Engineer: The target is interferon a3 from Characiphysae: MMAVINVWGFILLTLSFWNCAAACTWMKTQNRASLSSFQVLSNSSISQLEQACKDSVHGHDKLSVEFPHKQYNRIVQLQAKDHILFILRTLKNIMRLYRKYEKADCDQHKLQIFLLDVDRQILELERCANNIVEENIPKRISKKMETHFRSLISHLKSTDYSAEGWNEITGVVLKHLRRLDLLATKTKRDLHD

The starting minibinder is: MSFRLKLFMRYYRRYGDEFSPEVLRIARELEAFGRAGGLSPAERKAREDALFSRVYKAMRAQQ

Modelled complex:
């Protein structure tokens, strides 16, 4: 019974996981040297945001809000399915920050391309997450990230959506985007093997 | 109108002359979808997701 359960349980578990994570071609590559579709679009989105809001490149240094390094360090040690869910949720939070993007003193064309890039990432990752059974990332991680993004929204509102407020928030967003790209490299390796 | 659709329609209005014929056809479908009613919230989300999947795929192929 133990051997039968382990063999068939392993097969069913790997097939279920394989269907969800292995079917996530958005995060995979044919070889390790290639960039995934996620990484290609991530590079584009970072470049668009940097060019759109040039004064924001150094904005993160001026904001005293603590960056959630610990949450990134924790999530990277989890499984590819957890990485996908974390990235998806973080991109949704980033999109929410930019709901009043027309008020930003940034190049509107490049900012709009950036937001379309983020929306594309969300849409593709939702397809990857479609069959991830009801497990969420650990609640402590998700609560810390939610609190962080709420503080960013509150800060932006407290500046009445000023140019400096947008520069500071965008600087933090760029740091998040770079950390997500690093995480996606780990996800790519985990899915390749 | 969802934020995603508002964002795309503003982009289309301003920069639609840069669209390939395929992207333009799908953008017109999105515009018509934005004017249409009569769908439940779940049906609207599903239709919107399908249209955006198609337009993003077409935009990437244009590159």
């Amino acid at each position: 019974m133990m051997a039968v359960i382990n063999v068939w349980g392993f097969i069913l578990l790997t097939l279920s996981f394989w269907n969800c994570a292995a079917a996530c071609t958005w995060m995979k590559t044919q070889n390790r040297a290639s960039l995934s579709s996620f990484q290609v679009l991530s590079n584009s989105s970072i470049s668009q945001l940097e060019q759109a809001c040039k004064d924001s490149v150094h904005g993160h240094d001026k904001l005293s809000v603590e960056f959630p390094h610990k949450q990134y360090n924790r999530i990277v040690q989890l499984q590819a399915k957890d990485h996908i869910l974390f990235i998806l949720r973080t991109l949704k939070n980033i999109m929410r920050l930019y709901r009043k993007y027309e008020k930003a003193d940034c190049d509107q064309h490049k900012l709009q391309i950036f937001l379309l890039d983020v929306d594309r990432q969300i849409l593709e990752l939702e397809r990857c997450a479609n069959n991830i059974v009801e497990e969420n990332i650990p609640k402590r991680i998700s609560k810390k990230m939610e609190t962080h993004f709420r503080s960013l929204i509150s800060h932006l509102k407290s500046t009445d959506y000023s140019a400096e407020g947008w520069n500071e928030i965008t600087g933090v967003v760029l740091k998040h985007l770079r950390r997500l790209d690093l995480l996606a490299t780990k996800t790519k390796r985990d899915l390749h093997d | 109108m969802s934020f995603r659709l508002k964002l795309f329609m503003r982009y289309y209005r301003r920069y639609g002359d840069e669209f390939s014929p395929e992207v333009l056809r799908i953008a017109r479908e999105l515009e018509a979808f934005g004017r249409a009613g009569g769908l439940s919230p779940a049906e609207r989300k599903a239709r919107e997701d399908a249209l955006f999947s198609r337009v993003y795929k077409a935009m990437r192929a244009q590159q």

Analyst: All structures and binding effects here are computed rather than measured.

Engineer: What do F3I and R4E do to the binder?

Analyst: Computed binding goes down sharply. In the starting design, F3 on the first helix rests against target M95, R99 and Y101, and R4 against target D119. The variant has no reliable placement. Glutamate may repel D119, and isoleucine lacks the broad aromatic face, but the effects cannot be separated. The starting design remains the incumbent.

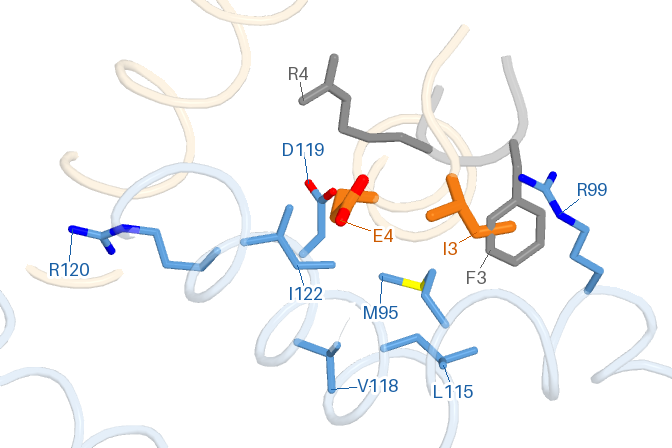
F3I and R4E overlaid on the earlier pose near target M95, R99 and D119, with old side chains gray, new ones orange and target residues blue. In every panel, a dashed line is a polar contact in that particular model; the text goes by what most predictions agree on, which may be fewer bonds.

Engineer: How about L7D with F8L?

Analyst: The modelled interaction gets much weaker, and neither change stays. Binder L7 nestles among target Y101, Q112, L115 and L116, while F8 touches L116. The new contacts are uncertain, but burying a charged aspartate in that largely hydrophobic patch is probably costly.

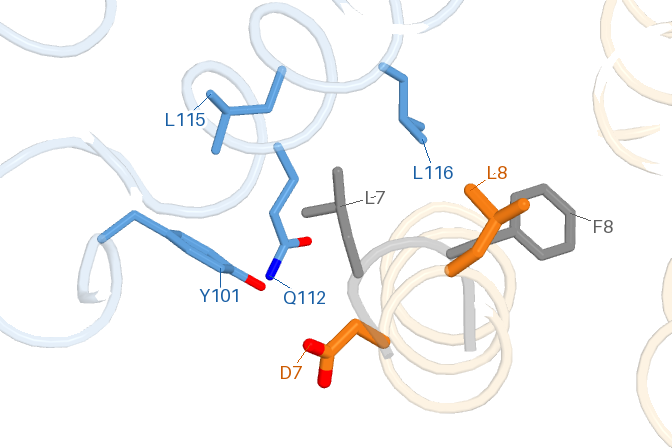
L7D and F8L overlaid on the earlier pose beside target Y101, Q112, L115 and L116.

Engineer: And L7I together with R60E?

Analyst: This is expected to be a far weaker binder, so the incumbent stands. Binder R60, on the third helix, sits near the like-charged target R120, where glutamate should be welcome. Suspicion therefore falls on isoleucine, whose branch near the backbone may fit the L7 site poorly, though no dependable pose shows it.

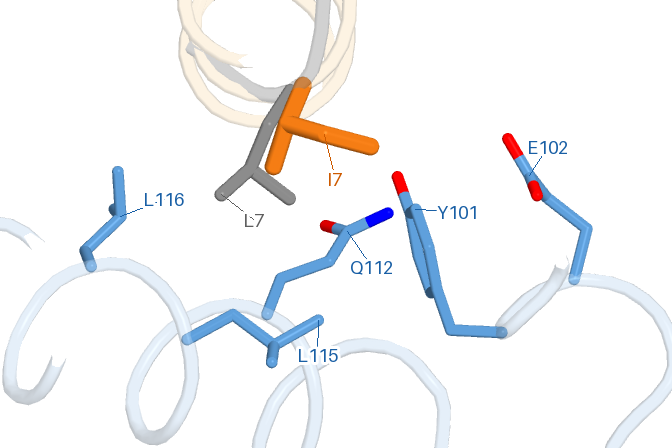
L7I superimposed on the earlier pose among target Y101, Q112, L115 and L116.

Engineer: What happens when R4E is paired with F8L?

Analyst: Computed binding again drops steeply, and the pair is discarded. The contacts of R4 with target D119 and F8 with target L116 give way to an uncertain arrangement. Charge repulsion and a smaller packing surface are both plausible causes, since neither change appears alone.

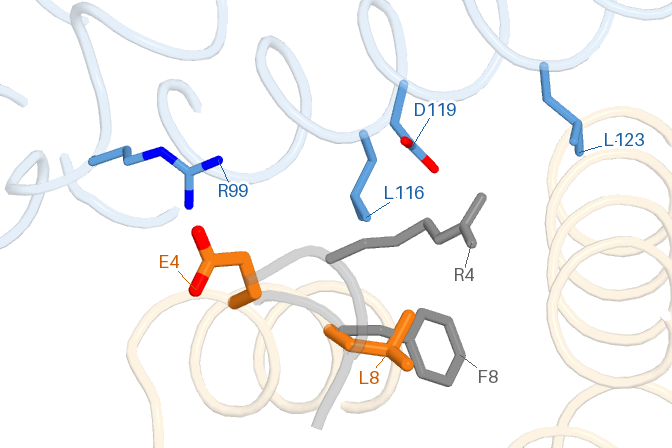
R4E and F8L overlaid on the earlier pose near target L116 and D119.

Engineer: What about F8Y with R60E?

Analyst: Computed binding goes up, making this the incumbent. Y8 keeps the contact with target L116, while E60 replaces a like-charge pairing with a salt bridge to target R120. Elsewhere, binder R10 settles against target E102, binder K57 approaches the like-charged target R127, and binder Y56 loses a backbone hydrogen bond with R120. The salt bridge is a likely contributor, although R60E is not enough when paired with L7I.

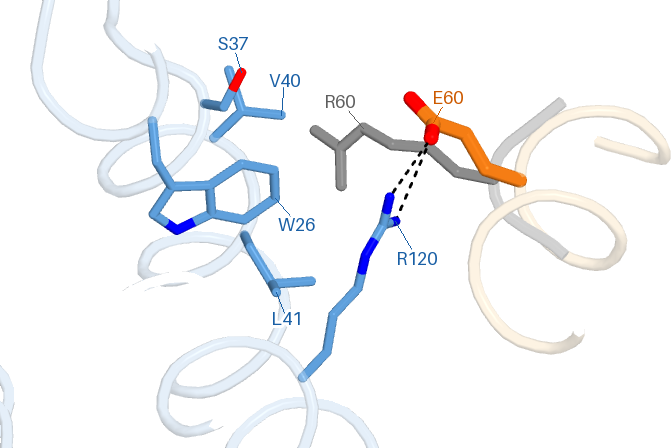
R60E with target R120, W26, S37, V40 and L41.

Engineer: From there, what do R4F and L7M give?

Analyst: A much weaker modelled interaction, so both are dropped. In the incumbent, R4 forms a salt bridge with target D119, which phenylalanine cannot do. Methionine may also fit less snugly than leucine between target Y101, L115 and L116. The variant cannot be placed with confidence, so these remain inferences.

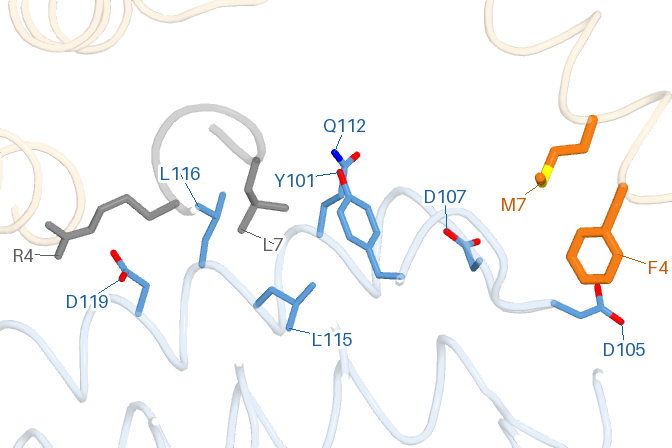
R4F and L7M superimposed on the earlier pose near target Y101, L115, L116 and D119.

Engineer: How do Y8M and G16P fare?

Analyst: The modelled interaction gets stronger, and both carry forward. M8 lies against target L116 as tyrosine does, so that contact needs no ring. Binder position 16 makes no steady target contact either way, but proline may stiffen its loop. Binder E18 gains a hydrogen bond to target H109, S53 meets target L123, and Y56 hydrogen-bonds to the backbone of target L116. Either change could be responsible.

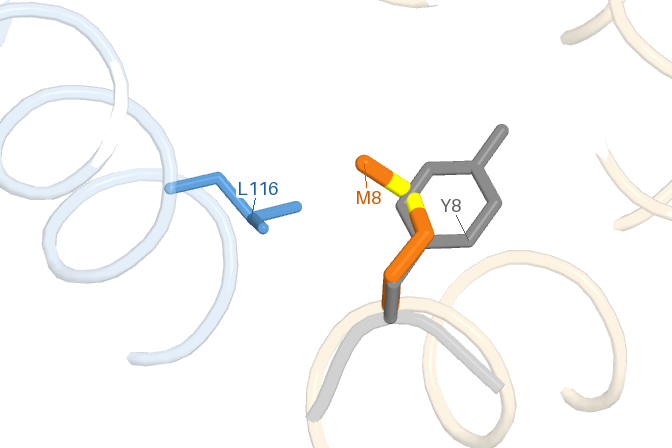
Y8M beside target L116.

Engineer: What follows from F3L and R14Y?

Analyst: Computed binding falls a long way, leaving the incumbent in place. Binder R14, on the first helix, has a salt bridge to target E102 that tyrosine cannot keep. Leucine may cover target M95, R99 and Y101 less well than the F3 ring. No trustworthy pose emerges to distinguish these explanations.

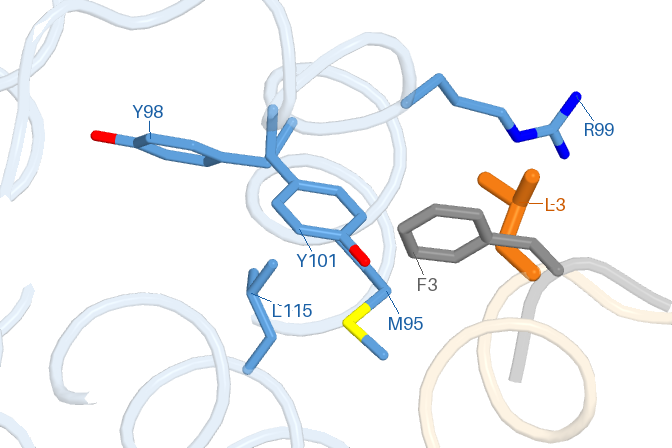
F3L overlaid on the earlier pose near target M95, Y98, R99 and Y101.

Engineer: And R14Q with L24A?

Analyst: This is expected to be a stronger binder and becomes the incumbent. Q14 trades the salt bridge with target E102 for a hydrogen bond to target Q112, a natural pairing of amides. Binder position 24, on the second helix, has no steady target contact before or after, though it could act indirectly. The R14 bridge thus looks dispensable, which points to F3L or the tyrosine's bulk in the previous trial.

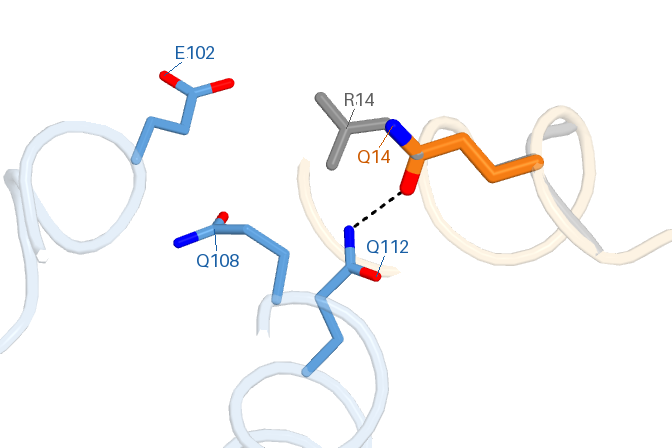
R14Q with target E102, Q108 and Q112.

Engineer: What is the effect of R10S and Y15Q?

Analyst: Computed binding is about level, so the incumbent stays. Binder R10 lies against target E102 and forms a salt bridge with it, whereas S10 hydrogen-bonds to target Q112. In the binder's loop, Q15 gives up the contact Y15 has with target H109, and E18 loses its bond there too. Binder D49 replaces S53 against target L123. The gains may offset the losses.

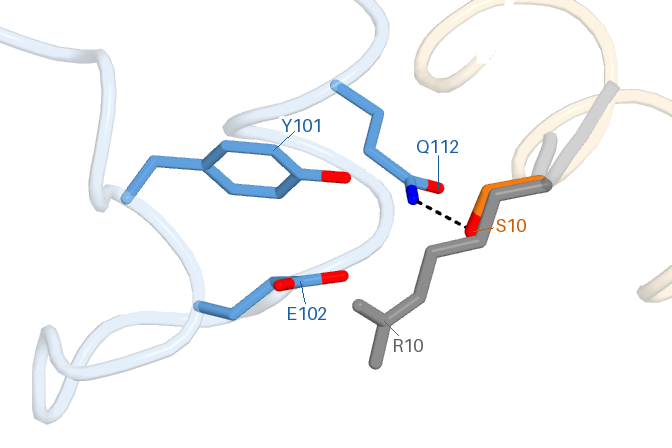
R10S with target Y101, E102 and Q112.

Engineer: How does F52Y with E60D compare?

Analyst: The modelled interaction gets weaker, and neither is kept. Either ring at position 52, on the binder's third helix, only grazes target D119 and L123, and D60 retains the bridge to target R120. Binder F3 gains contact with target Y98, but S53 and Y56 both lose target L123. The shorter acid or the added hydroxyl may shift the third helix.

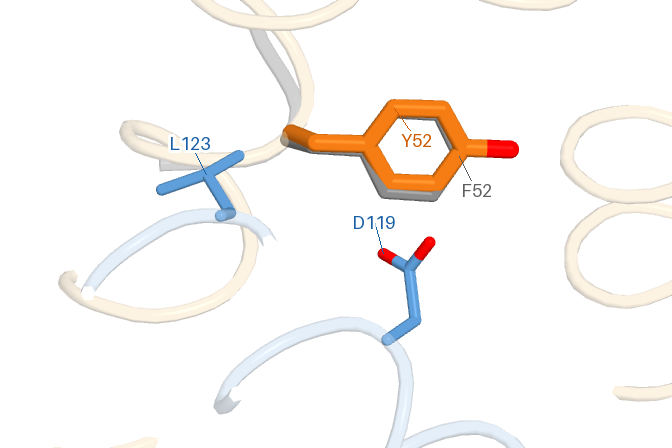
F52Y near target D119 and L123.

Engineer: What about L7F and F52L?

Analyst: Computed binding goes down, so the incumbent holds. F7 touches the same target residues as leucine, Y101, Q112, L115 and L116, and binder position 52 stays marginal to the interface. Binder Y56 loses its hydrogen bond to the L116 backbone. The larger F7 might nudge the surfaces apart, or L52 might alter the binder's own packing.

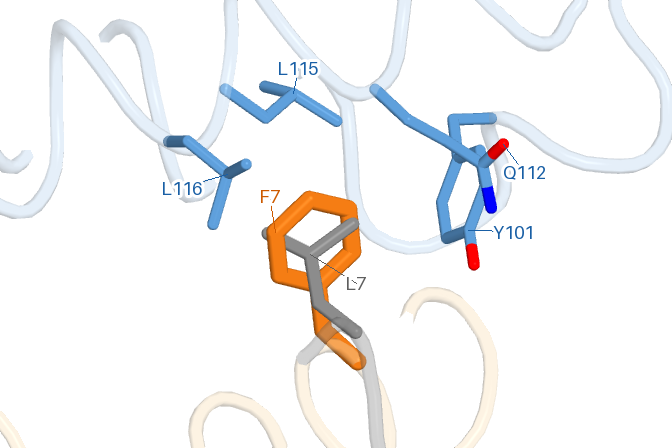
L7F among target Y101, Q112, L115 and L116.

Engineer: And Y15L combined with F52Y?

Analyst: That is expected to be a much weaker binder and is set aside. L15 still touches target H109, and Y52 just brushes target D119 and L123. However, binder M8 loses target L116, E18 loses its bond to H109, and D49 replaces S53 against L123. Several of these shifts also accompany the neutral R10S and Y15Q trial, so the contacts do not fully explain a drop this large.

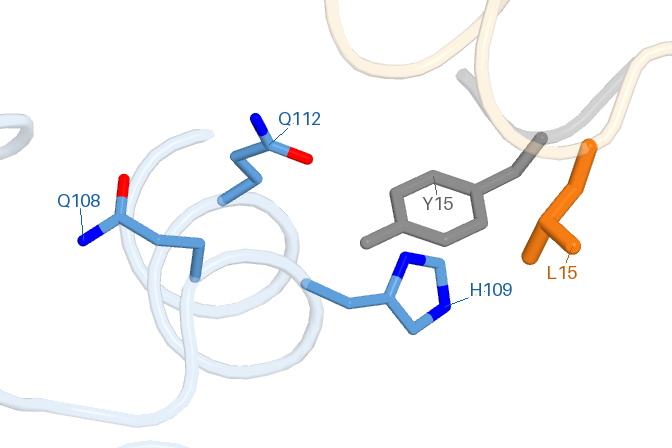
Y15L beside target Q108, H109 and Q112.

Engineer: What do M8P and Y56L do?

Analyst: The modelled interaction becomes far weaker, and both are rejected. Binder Y56 spans target L116, D119, R120 and L123, hydrogen-bonding to D119 and the L116 backbone. Leucine has neither that reach nor a hydroxyl. Proline in place of M8, which touches L116, probably distorts the first helix. Either could explain why the variant has no settled pose.

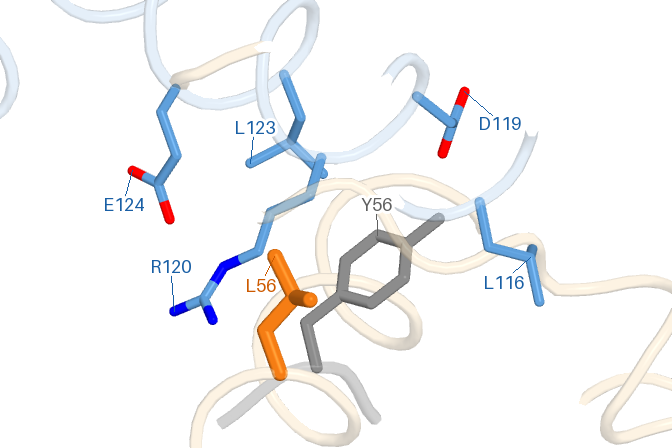
Y56L superimposed on the earlier pose near target L116, D119, R120 and L123.

Engineer: How about F52W with E60K?

Analyst: Computed binding goes down heavily, and the incumbent is unchanged. Lysine removes the acid that pairs with target R120 and puts a positive charge back beside it. Tryptophan may crowd the spot where F52 skims target D119 and L123. The new contacts cannot be assigned reliably.

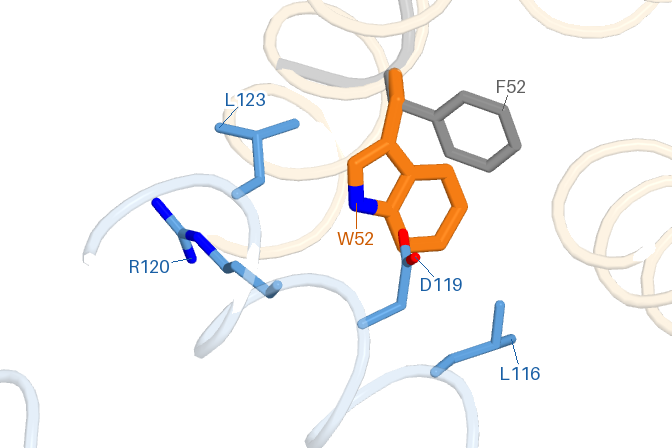
F52W overlaid on the earlier pose near target L116, D119, R120 and L123.

Engineer: Which design comes out best overall?

Analyst: The one carrying F8M, R14Q, G16P, L24A and R60E, expected to be a far stronger binder than the start: MSFRLKLMMRYYRQYPDEFSPEVARIARELEAFGRAGGLSPAERKAREDALFSRVYKAMEAQQ

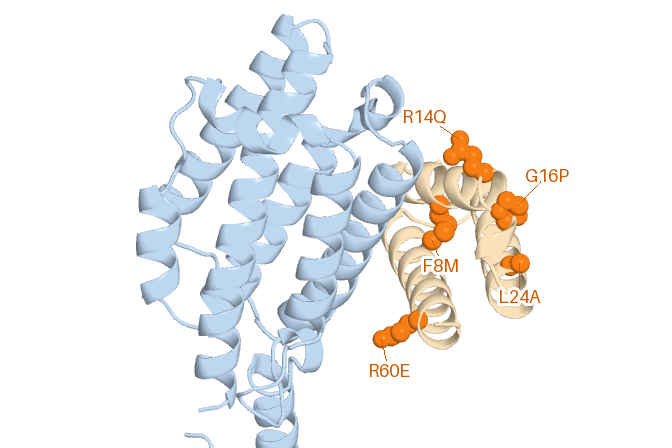
The whole final complex, with the target pale blue, the binder pale orange and side chains that differ from the start as orange spheres.

Engineer: What does this target want from a binder?

Analyst: The predictions favor a hydrophobic centre supplied by the binder's first and third helices. An aromatic F3 covers target M95, R99 and Y101, and L7 fits beside target Y101, L115 and L116. Methionine suits binder position 8, Y11 lies along target H109, Q112, I113 and L116, and Y56 combines broad packing with hydrogen bonds.

Around that centre, they favor complementary polar groups: a positive R4 at target D119, a negative E60 at target R120, Q14 bonding to target Q112, and Y15 and E18 at target H109. Binder K45 pairs with target E126 and R10 with target E102, though R10 looks replaceable. P16 and A24 belong to the best design without steady target contacts.

The predictions argue against reversing the charge of binder R4 or E60, putting proline within the first helix, or shrinking F3 or Y56. Every trial replacing binder L7 or F52 also lowers computed binding, even though F52 hardly meets the target. Because all changes come in pairs, these preferences for individual positions remain inferences.